# Fitting a nanobody to a bacterial DUF2203 protein

The site on this bacterial DUF2203 domain-containing protein poses a mixed chemical problem. Aliphatic side chains from its helices lie alongside aromatic rings from its loops, with charges of both signs among them. A binder has to cover the greasy surface without leaving those charges poorly partnered.

Target sequence: METQVKYFTVAEANRTLPLVKRIVRDIINTAYEIRSKSDLLGGHYHGNPDILKMSSQINEYIKELEEIGCLYKDWNFQIGLVDFPALINDKEVYLCWRSDEKEIKFYHELTNGYSDRKPIPPEYL

Starting nanobody: QVQLQESGGGLVQAGGSLRLSCAASGNISRREIMGWYRQAPGKEREFVAGIDRDGDTKYADSVKGRFTISRDNAKNTVYLQMNSLKPEDTAVYYCAVIPIDQMILRNEADYWGQGTQVTVSS

Predicted starting complex, target first:
């Protein structure tokens, strides 16, 4: 796994969010197109050049998020979830955003899994 | 390069339990999922369960509520606890490392283990 060294403040992450939202929308739309094309092929998608191209494009979008400093986390490719590395109380955490949320309001610790996100303390907003 | 070693398969009676383990050697990126696929005789390999480094999980509908995947990041190891086993769970179970973009269609992995046989008898 590639280690990110950039830490966001909540304000920086929220300022970055309009760009992140566009990239996530492209990811979700392209994933929808991949599934639609596979359905048209009756599930016989292996080696299909359009599916290979679209899959490569999703990988490039995910790399764009990493270049910004954040991580794409929704591997169901349904709604989109992005983590932003941050420090709260001098401890490494992830600010956590789902694409249906207007702003970043939650975080979770690096070691806690999929259901343990907490509201960001007001002093960090 | 990642190498994967499964263990814990075997023969068990219906209703029984098994726990599979998969130890990974090498670097696994945060863009990758560790998981399990299975292949019964004469059938295509199918996704069973996956887990990312943060502990977020996904399960095939056929195993939800019966199987639990977990991960020990310090040991770079994933586990599949299989409860309430049925004869239709009989398969070779493969540990896999799957790039996150490949989860859209759930059919490709970067690395596969050698497989471990699980046989559930009535």
């Amino acid at each position: 796994m590639e280690t990110q060294v950039k830490y966001f403040t909540v304000a920086e992450a929220n300022r970055t969010l309009p760009l992140v939202k566009r990239i996530v929308r492209d990811i979700i739309n392209t994933a929808y197109e991949i599934r639609s094309k596979s359905d048209l092929l009756g599930g016989h998608y292996h080696g299909n050049p359009d599916i290979l191209k679209m899959s490569s494009q999703i990988n490039e979008y995910i790399k764009e998020l990493e270049e910004i400093g954040c991580l794409y986390k929704d591997w169901n490719f349904q709604i989109g979830l992005v983590d932003f590395p941050a420090l709260i109380n001098d401890k490494e955490v992830y600010l956590c955003w789902r694409s249906d949320e207007k702003e970043i309001k939650f975080y979770h610790e690096l070691t806690n899994g999929y259901s343990d996100r907490k509201p960001i303390p007001p002093e960090y907003l | 390069q990642v190498q994967l070693q499964e263990s814990g398969g075997g023969l068990v009676q219906a209703g029984g339990s098994l726990r599979l383990s998969c130890a990974a050697s090498g670097n696994i990126s945060r863009r990758e999922i560790m998981g399990w696929y299975r292949q019964a005789p004469g059938k295509e390999r199918e996704f069973v369960a996956g887990i990312d480094r943060d502990g977020d999980t996904k399960y095939a509908d056929s195993v939800k509520g019966r199987f639990t995947i977990s991960r020990d990041n310090a040991k770079n190891t994933v586990y599949l606890q299989m409860n309430s086993l049925k004869p239709e769970d009989t398969a070779v179970y493969y540990c896999a490392v799957i790039p996150i973009d490949q989860m859209i269609l759930r059919n490709e992995a970067d690395y596969w283990g050698q497989g471990t046989q699980v046989t559930v008898s009535s």

Numbering is sequential along each chain, with no antibody scheme. All structures here are predicted, and every effect on binding is a computational judgment of the modelled interface, not a measurement.

At the start, the nanobody's CDR1 reaches target Glu66, Leu71 and Tyr94, its CDR2 meets Lys73 and Trp75, and its CDR3 runs from Trp75 and Phe77 across the helices to Tyr45. This design is the first baseline. Each variant is made from, and compared with, the current baseline, and mutations always refer to the binder.

## Ile100Phe + Asp101Tyr + Glu108Gln

These CDR3 mutations together are predicted to strengthen binding. Ile100 touches target Trp75 and Phe77, and phenylalanine extends that reach to Tyr72, Lys73 and Asp74. Tyr101 keeps the aspartate's contacts with target Ile58 and Asn59 and adds Ser55. Gln108 lies against target Tyr45 and hydrogen-bonds to His46, which the glutamate only grazed. Broader coverage by the rings plausibly helps, though no one mutation can be credited. This variant becomes the baseline.

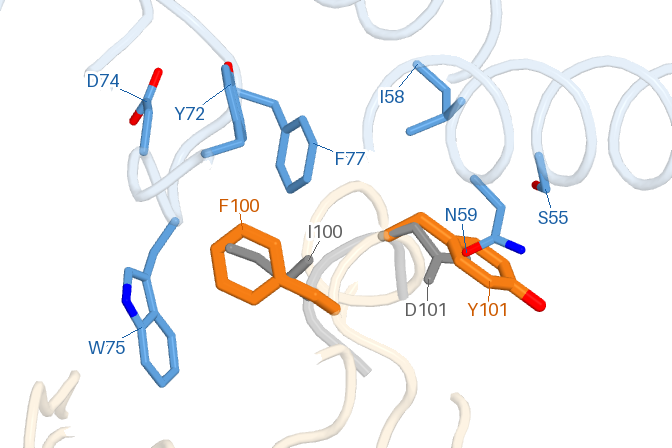
Ile100Phe and Asp101Tyr near target Ile58, Asn59, Trp75 and Phe77, with old side chains gray, new ones orange and target residues blue. The close-ups each come from a single predicted structure, whose polar contacts are dashed; the text counts only contacts that most of the models share.

## Arg30Met + Arg31Ile + Asp56Ser

Computed binding goes down sharply. Arg30 gives up target Leu71 and its hydrogen bond to Tyr94, while Arg31 loses Ile62 and its salt bridge with Glu66. Binder Ser56 holds target Lys73 by a hydrogen bond in place of a salt bridge. The pose shifts, with binder Arg53 taking over Glu66 and Phe100 leaving Trp75. The lost polar links may have held the nanobody in register. The baseline stays.

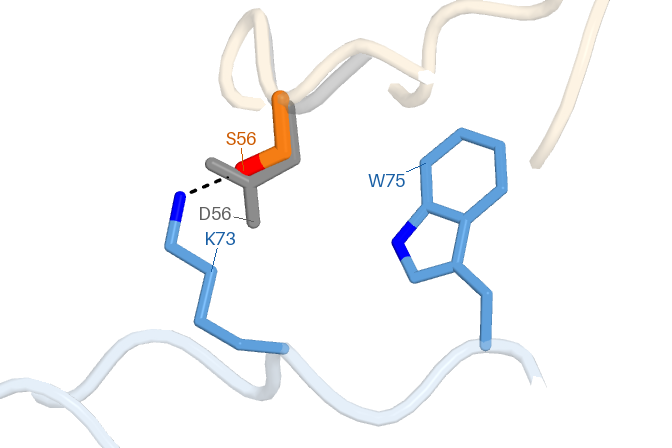
Asp56Ser beside target Lys73 and Trp75, with the old binder laid onto the new pose.

## Asp54Lys

This charge reversal is predicted to be severely damaging. Asp54 forms a salt bridge with target Lys73, so a lysine here probably sets positive against positive. The variant has no reliable modelled placement, which leaves its contacts unknown, and it is dropped.

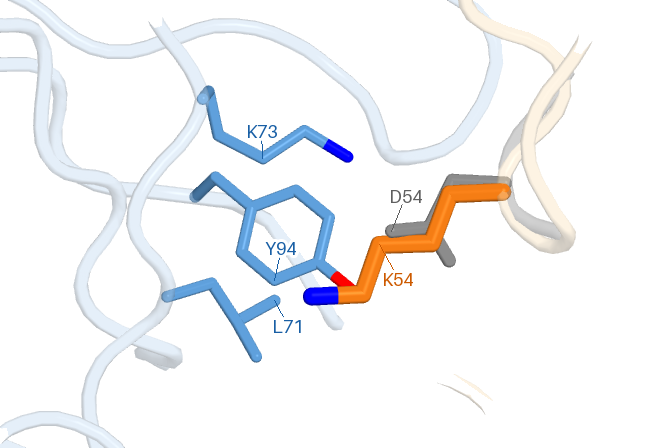
Asp54Lys near target Leu71, Lys73 and Tyr94, with the variant laid onto the earlier design's pose.

## Arg30Lys + Ile33Gly + Tyr101Glu

The combination is predicted to weaken binding greatly. No trustworthy complex emerges, so we can reason only from the old contacts. Lysine lacks the guanidinium of Arg30, which bonds to target Tyr94, glycine removes the side chain covering Trp75, and glutamate brings a charge toward Ile58. Any of these could matter, and none is kept.

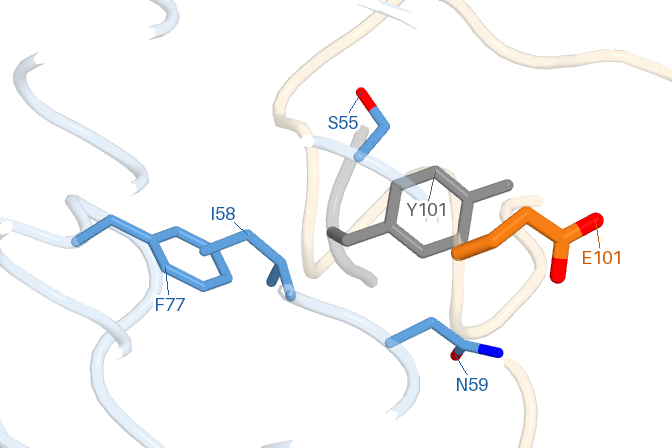
Tyr101Glu near target Ser55, Ile58, Asn59 and Phe77, with the variant laid onto the earlier design's pose.

## Gly50Phe

Predicted binding falls steeply with this mutation. Gly50 just brushes target Trp75, and the added ring finds no lasting partner. Elsewhere, binder Arg30, Phe100 and Ile104 lose target Leu71, Asp74 and Ile58, respectively, suggesting that bulk here unsettles the wider fit. Glycine stays.

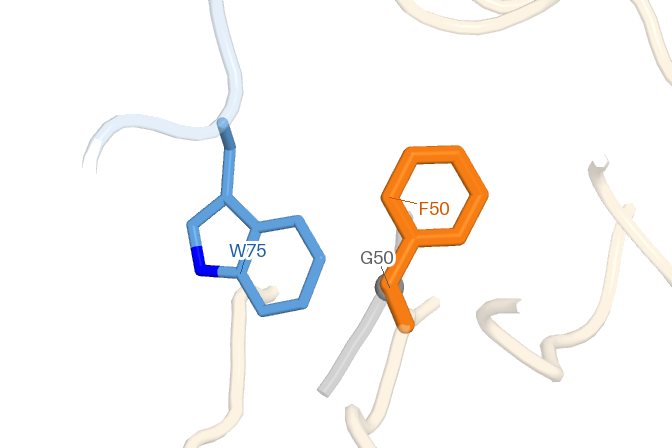
Gly50Phe beside target Trp75.

## Tyr101Asp + Leu105Asp + Asn107Arg

Computed binding goes down for this set. Asp101 retains only target Ile58. Leu105 had covered target Ile34, Arg35, Ser38 and Tyr45, whereas aspartate keeps just Tyr45, now with a hydrogen bond. Arg107 also meets that tyrosine and bonds to the target's Gly43 backbone. The new polar links apparently fail to repay the lost nonpolar coverage, and the baseline is unchanged.

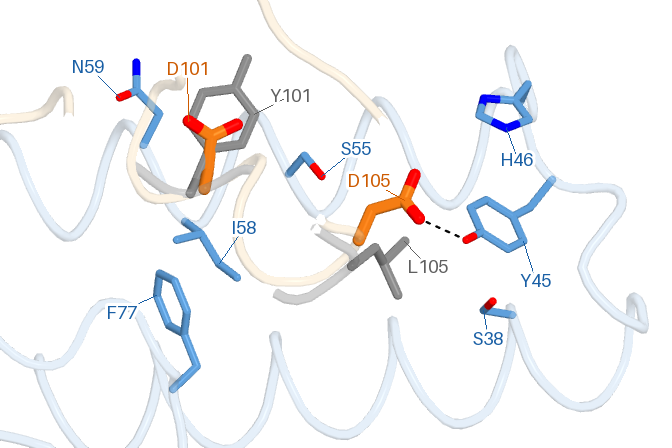
Leu105Asp and Tyr101Asp near target Ser38, Tyr45, Ile58 and Asn59.

## Gly50Pro

Proline is predicted to be damaging here, though less so than phenylalanine. It makes fuller contact with target Trp75 than glycine does, but binder Lys58 loses that ring, and Arg30 and Phe100 again lose target Leu71 and Asp74. Even a compact side chain seems to disturb the fit, so it is not kept.

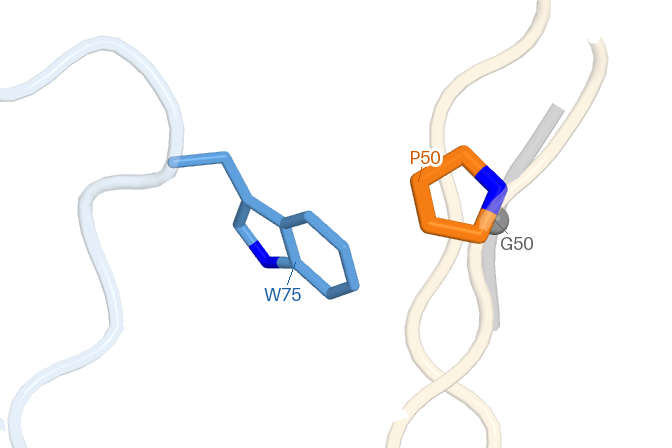
Gly50Pro beside target Trp75.

## Ile33Met

This conservative swap is predicted to weaken binding substantially. Both side chains rest against target Trp75, yet with methionine, binder Phe100 loses target Tyr72, Asp74 and Phe77. The stiffer, branched isoleucine may help to seat CDR3, and it remains.

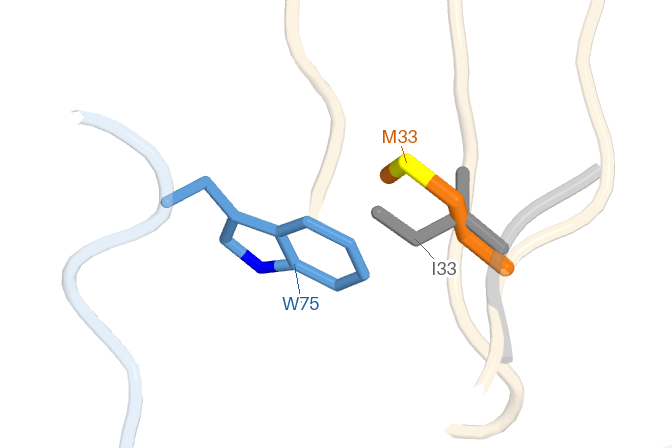
Ile33Met beside target Trp75.

## Ile104Trp

With tryptophan, computed binding drops a long way. Ile104 sits among target Ala31, Ile34, Arg35, Ile58 and Phe77. The new residue gains a backbone hydrogen bond to Tyr45 but loses Arg35 and Ile58, and the distant salt bridge from binder Asp56 to target Lys73 breaks. The indole is probably too large for this recess, so the variant is set aside.

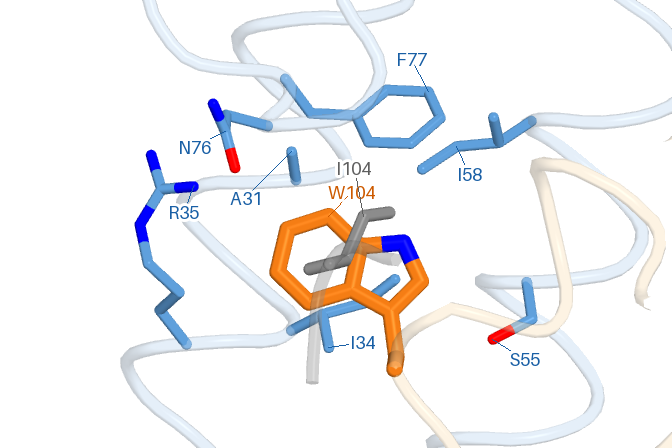
Ile104Trp among target Ala31, Ile34, Arg35, Ile58 and Phe77.

## Ile104Val

Valine at the same position is predicted to be advantageous. It keeps target Ala31, Ile34 and Phe77 while giving up Arg35 and Ile58. Tryptophan loses those same partners, so the contacts alone do not explain the gain. A smaller branched side chain may simply settle in with less strain. Val104 joins the baseline.

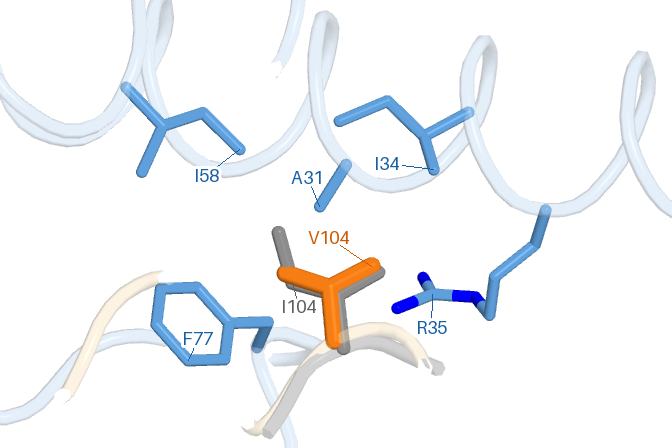
Ile104Val among target Ala31, Ile34, Arg35, Ile58 and Phe77.

## Arg106Pro

The mutation is predicted to be tolerated, with binding about level. Arg106 has no consistent partner in this baseline, while the backbone of Pro106 hydrogen-bonds to target Tyr45. Binder Leu105 gains target Ile51, but Asn107 loses Tyr45 and Gln108 loses its bond to His46. The exchanges seem to cancel, and arginine stays.

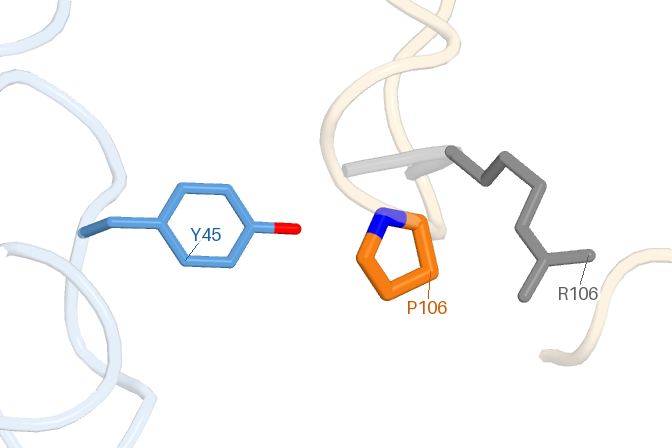
Arg106Pro beside target Tyr45.

## Lys58Asn

Computed binding goes up with asparagine. Binder Lys58 lies against target Trp75 and hydrogen-bonds to Asn76, whereas Asn58 keeps only the ring contact. Meanwhile binder Arg106 gains a hydrogen bond to the Trp75 backbone. Removing a long cationic side chain may make that approach easier for the arginine. This variant is the new baseline.

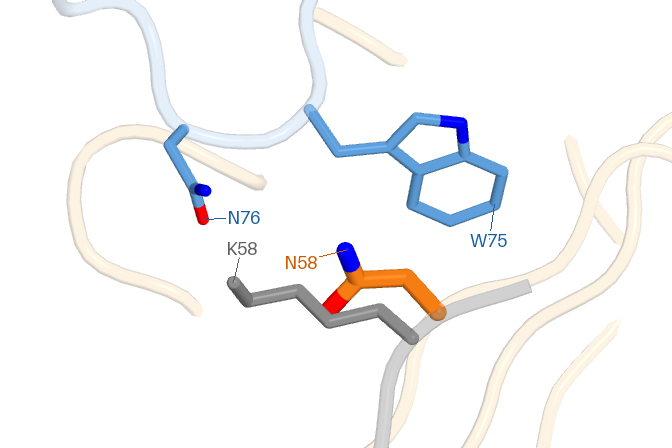
Lys58Asn beside target Trp75 and Asn76.

## Asp52Arg

Predicted binding is essentially unchanged by this reversal. The salt bridge from Asp52 to target Lys73 disappears, but arginine lies along Lys73 and Trp75 and hydrogen-bonds to the Tyr72 backbone. Those contacts may offset the loss, along with Asp56 and Phe100 slipping off Lys73. The baseline keeps Asp52.

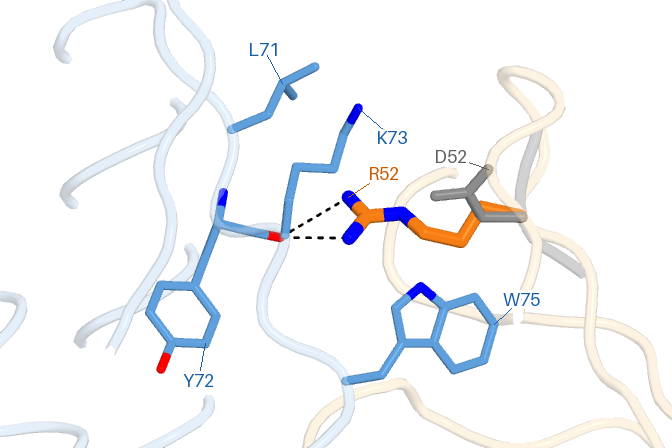
Asp52Arg near target Leu71, Tyr72, Lys73 and Trp75.

## Gly50Leu + Asp54Val + Asp56Ser

Together these CDR2 mutations are predicted to be very damaging. Leu50 contacts target Trp75, but Val54 forfeits the salt bridge with Lys73 and the hydrogen bond to Tyr94. Binder Ser56 bonds to Lys73 instead of Trp75, and Arg106 loses the Trp75 backbone. Crowding at position 50 could explain the result, as could the loss of acidic partners for Lys73. None is carried forward.

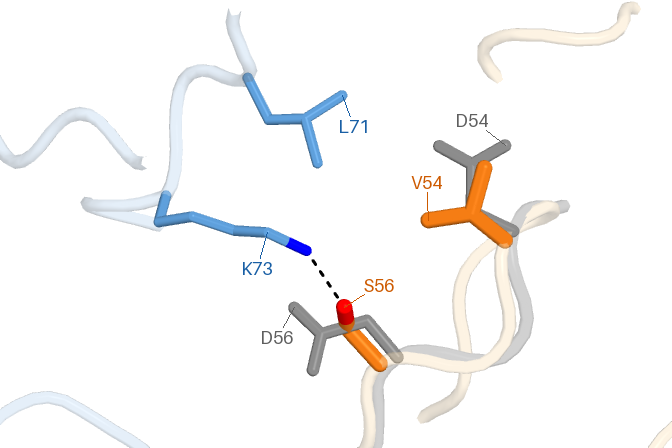
Asp54Val and Asp56Ser near target Leu71 and Lys73, with the old binder laid onto the new pose.

## Asp54Thr

Threonine is predicted to be tolerated, with no clear gain or loss. It replaces the salt bridge to target Lys73 with a hydrogen bond and lets go of Tyr94, while binder Arg30 gains a salt bridge with target Glu66. Taken with the lysine result, this suggests that position 54 needs a compatible partner for Lys73, though not necessarily a charged one. Asp54 is retained.

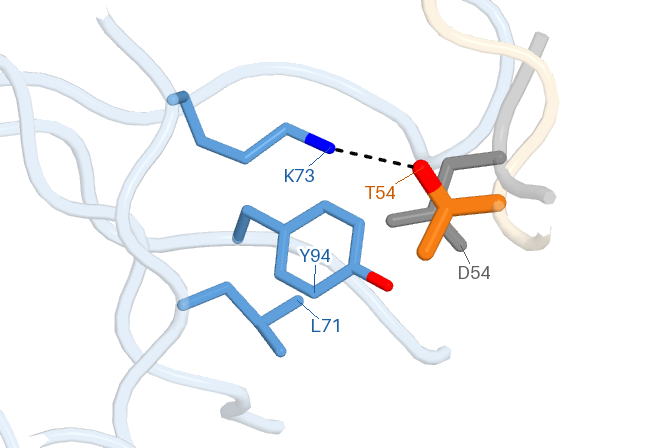
Asp54Thr near target Leu71, Lys73 and Tyr94.

## Arg30Met + Asp56Ile + Met103Leu

A large fall in computed binding follows. Met30 rests against target Glu66, abandoning Leu71 and Tyr94. Ile56 only skims target Trp75 and Asn112, where aspartate touched Lys73 and hydrogen-bonded to Trp75. Leu103 keeps Trp75 but loses Phe77. Every CDR gives something up, so the cause cannot be narrowed down, and the baseline stands.

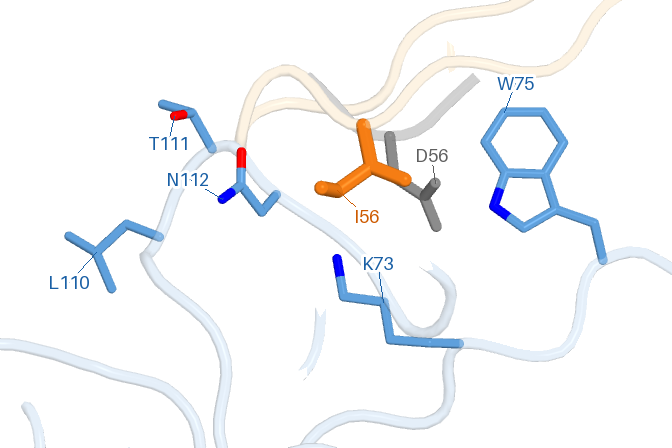
Asp56Ile near target Lys73, Trp75, Leu110 and Asn112.

## What this target wants from a binder

The best design overall carries Lys58Asn + Ile100Phe + Asp101Tyr + Ile104Val + Glu108Gln. It is predicted to bind much more strongly than the start, with a confidently modelled interface.

Final nanobody: QVQLQESGGGLVQAGGSLRLSCAASGNISRREIMGWYRQAPGKEREFVAGIDRDGDTNYADSVKGRFTISRDNAKNTVYLQMNSLKPEDTAVYYCAVIPFYQMVLRNQADYWGQGTQVTVSS

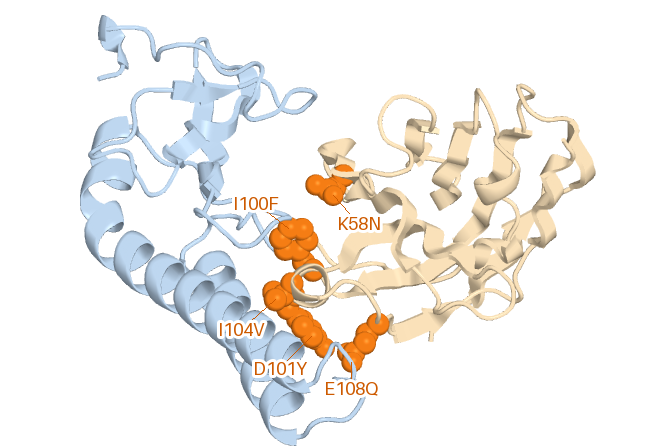
The whole final complex, with the target pale blue, the binder pale orange and side chains that differ from the start as orange spheres.

The predictions favor a close, largely nonpolar fit around target Trp75 and Phe77, supplied by binder Ile33, Phe100 and Met103, with a short polar Asn58 alongside. Across the helices they favor a small branched residue at binder position 104, in the company of Tyr101 and Leu105. The aromatics at 100 and 101 arrive together with Gln108, so their separate worth is unknown.

Around this core, the favored design pairs binder Arg31 with target Glu66, Arg30 with Tyr94, and the CDR2 aspartates with Lys73. Variants that replace Arg30, Arg31 or Asp56 all have much weaker predicted binding, although each carries other mutations too. There is some freedom nearby, since arginine at 52 and threonine at 54 are each tolerated while still engaging Lys73.

The predictions argue against replacing binder Gly50, and against methionine at 33, lysine at 54 and tryptophan at 104. More tentatively, they disfavor acidic side chains at 101 and 105. Added bulk or an extra hydrogen bond is not in itself a predicted gain at this site, where what seems to count is keeping the rest of the interface seated.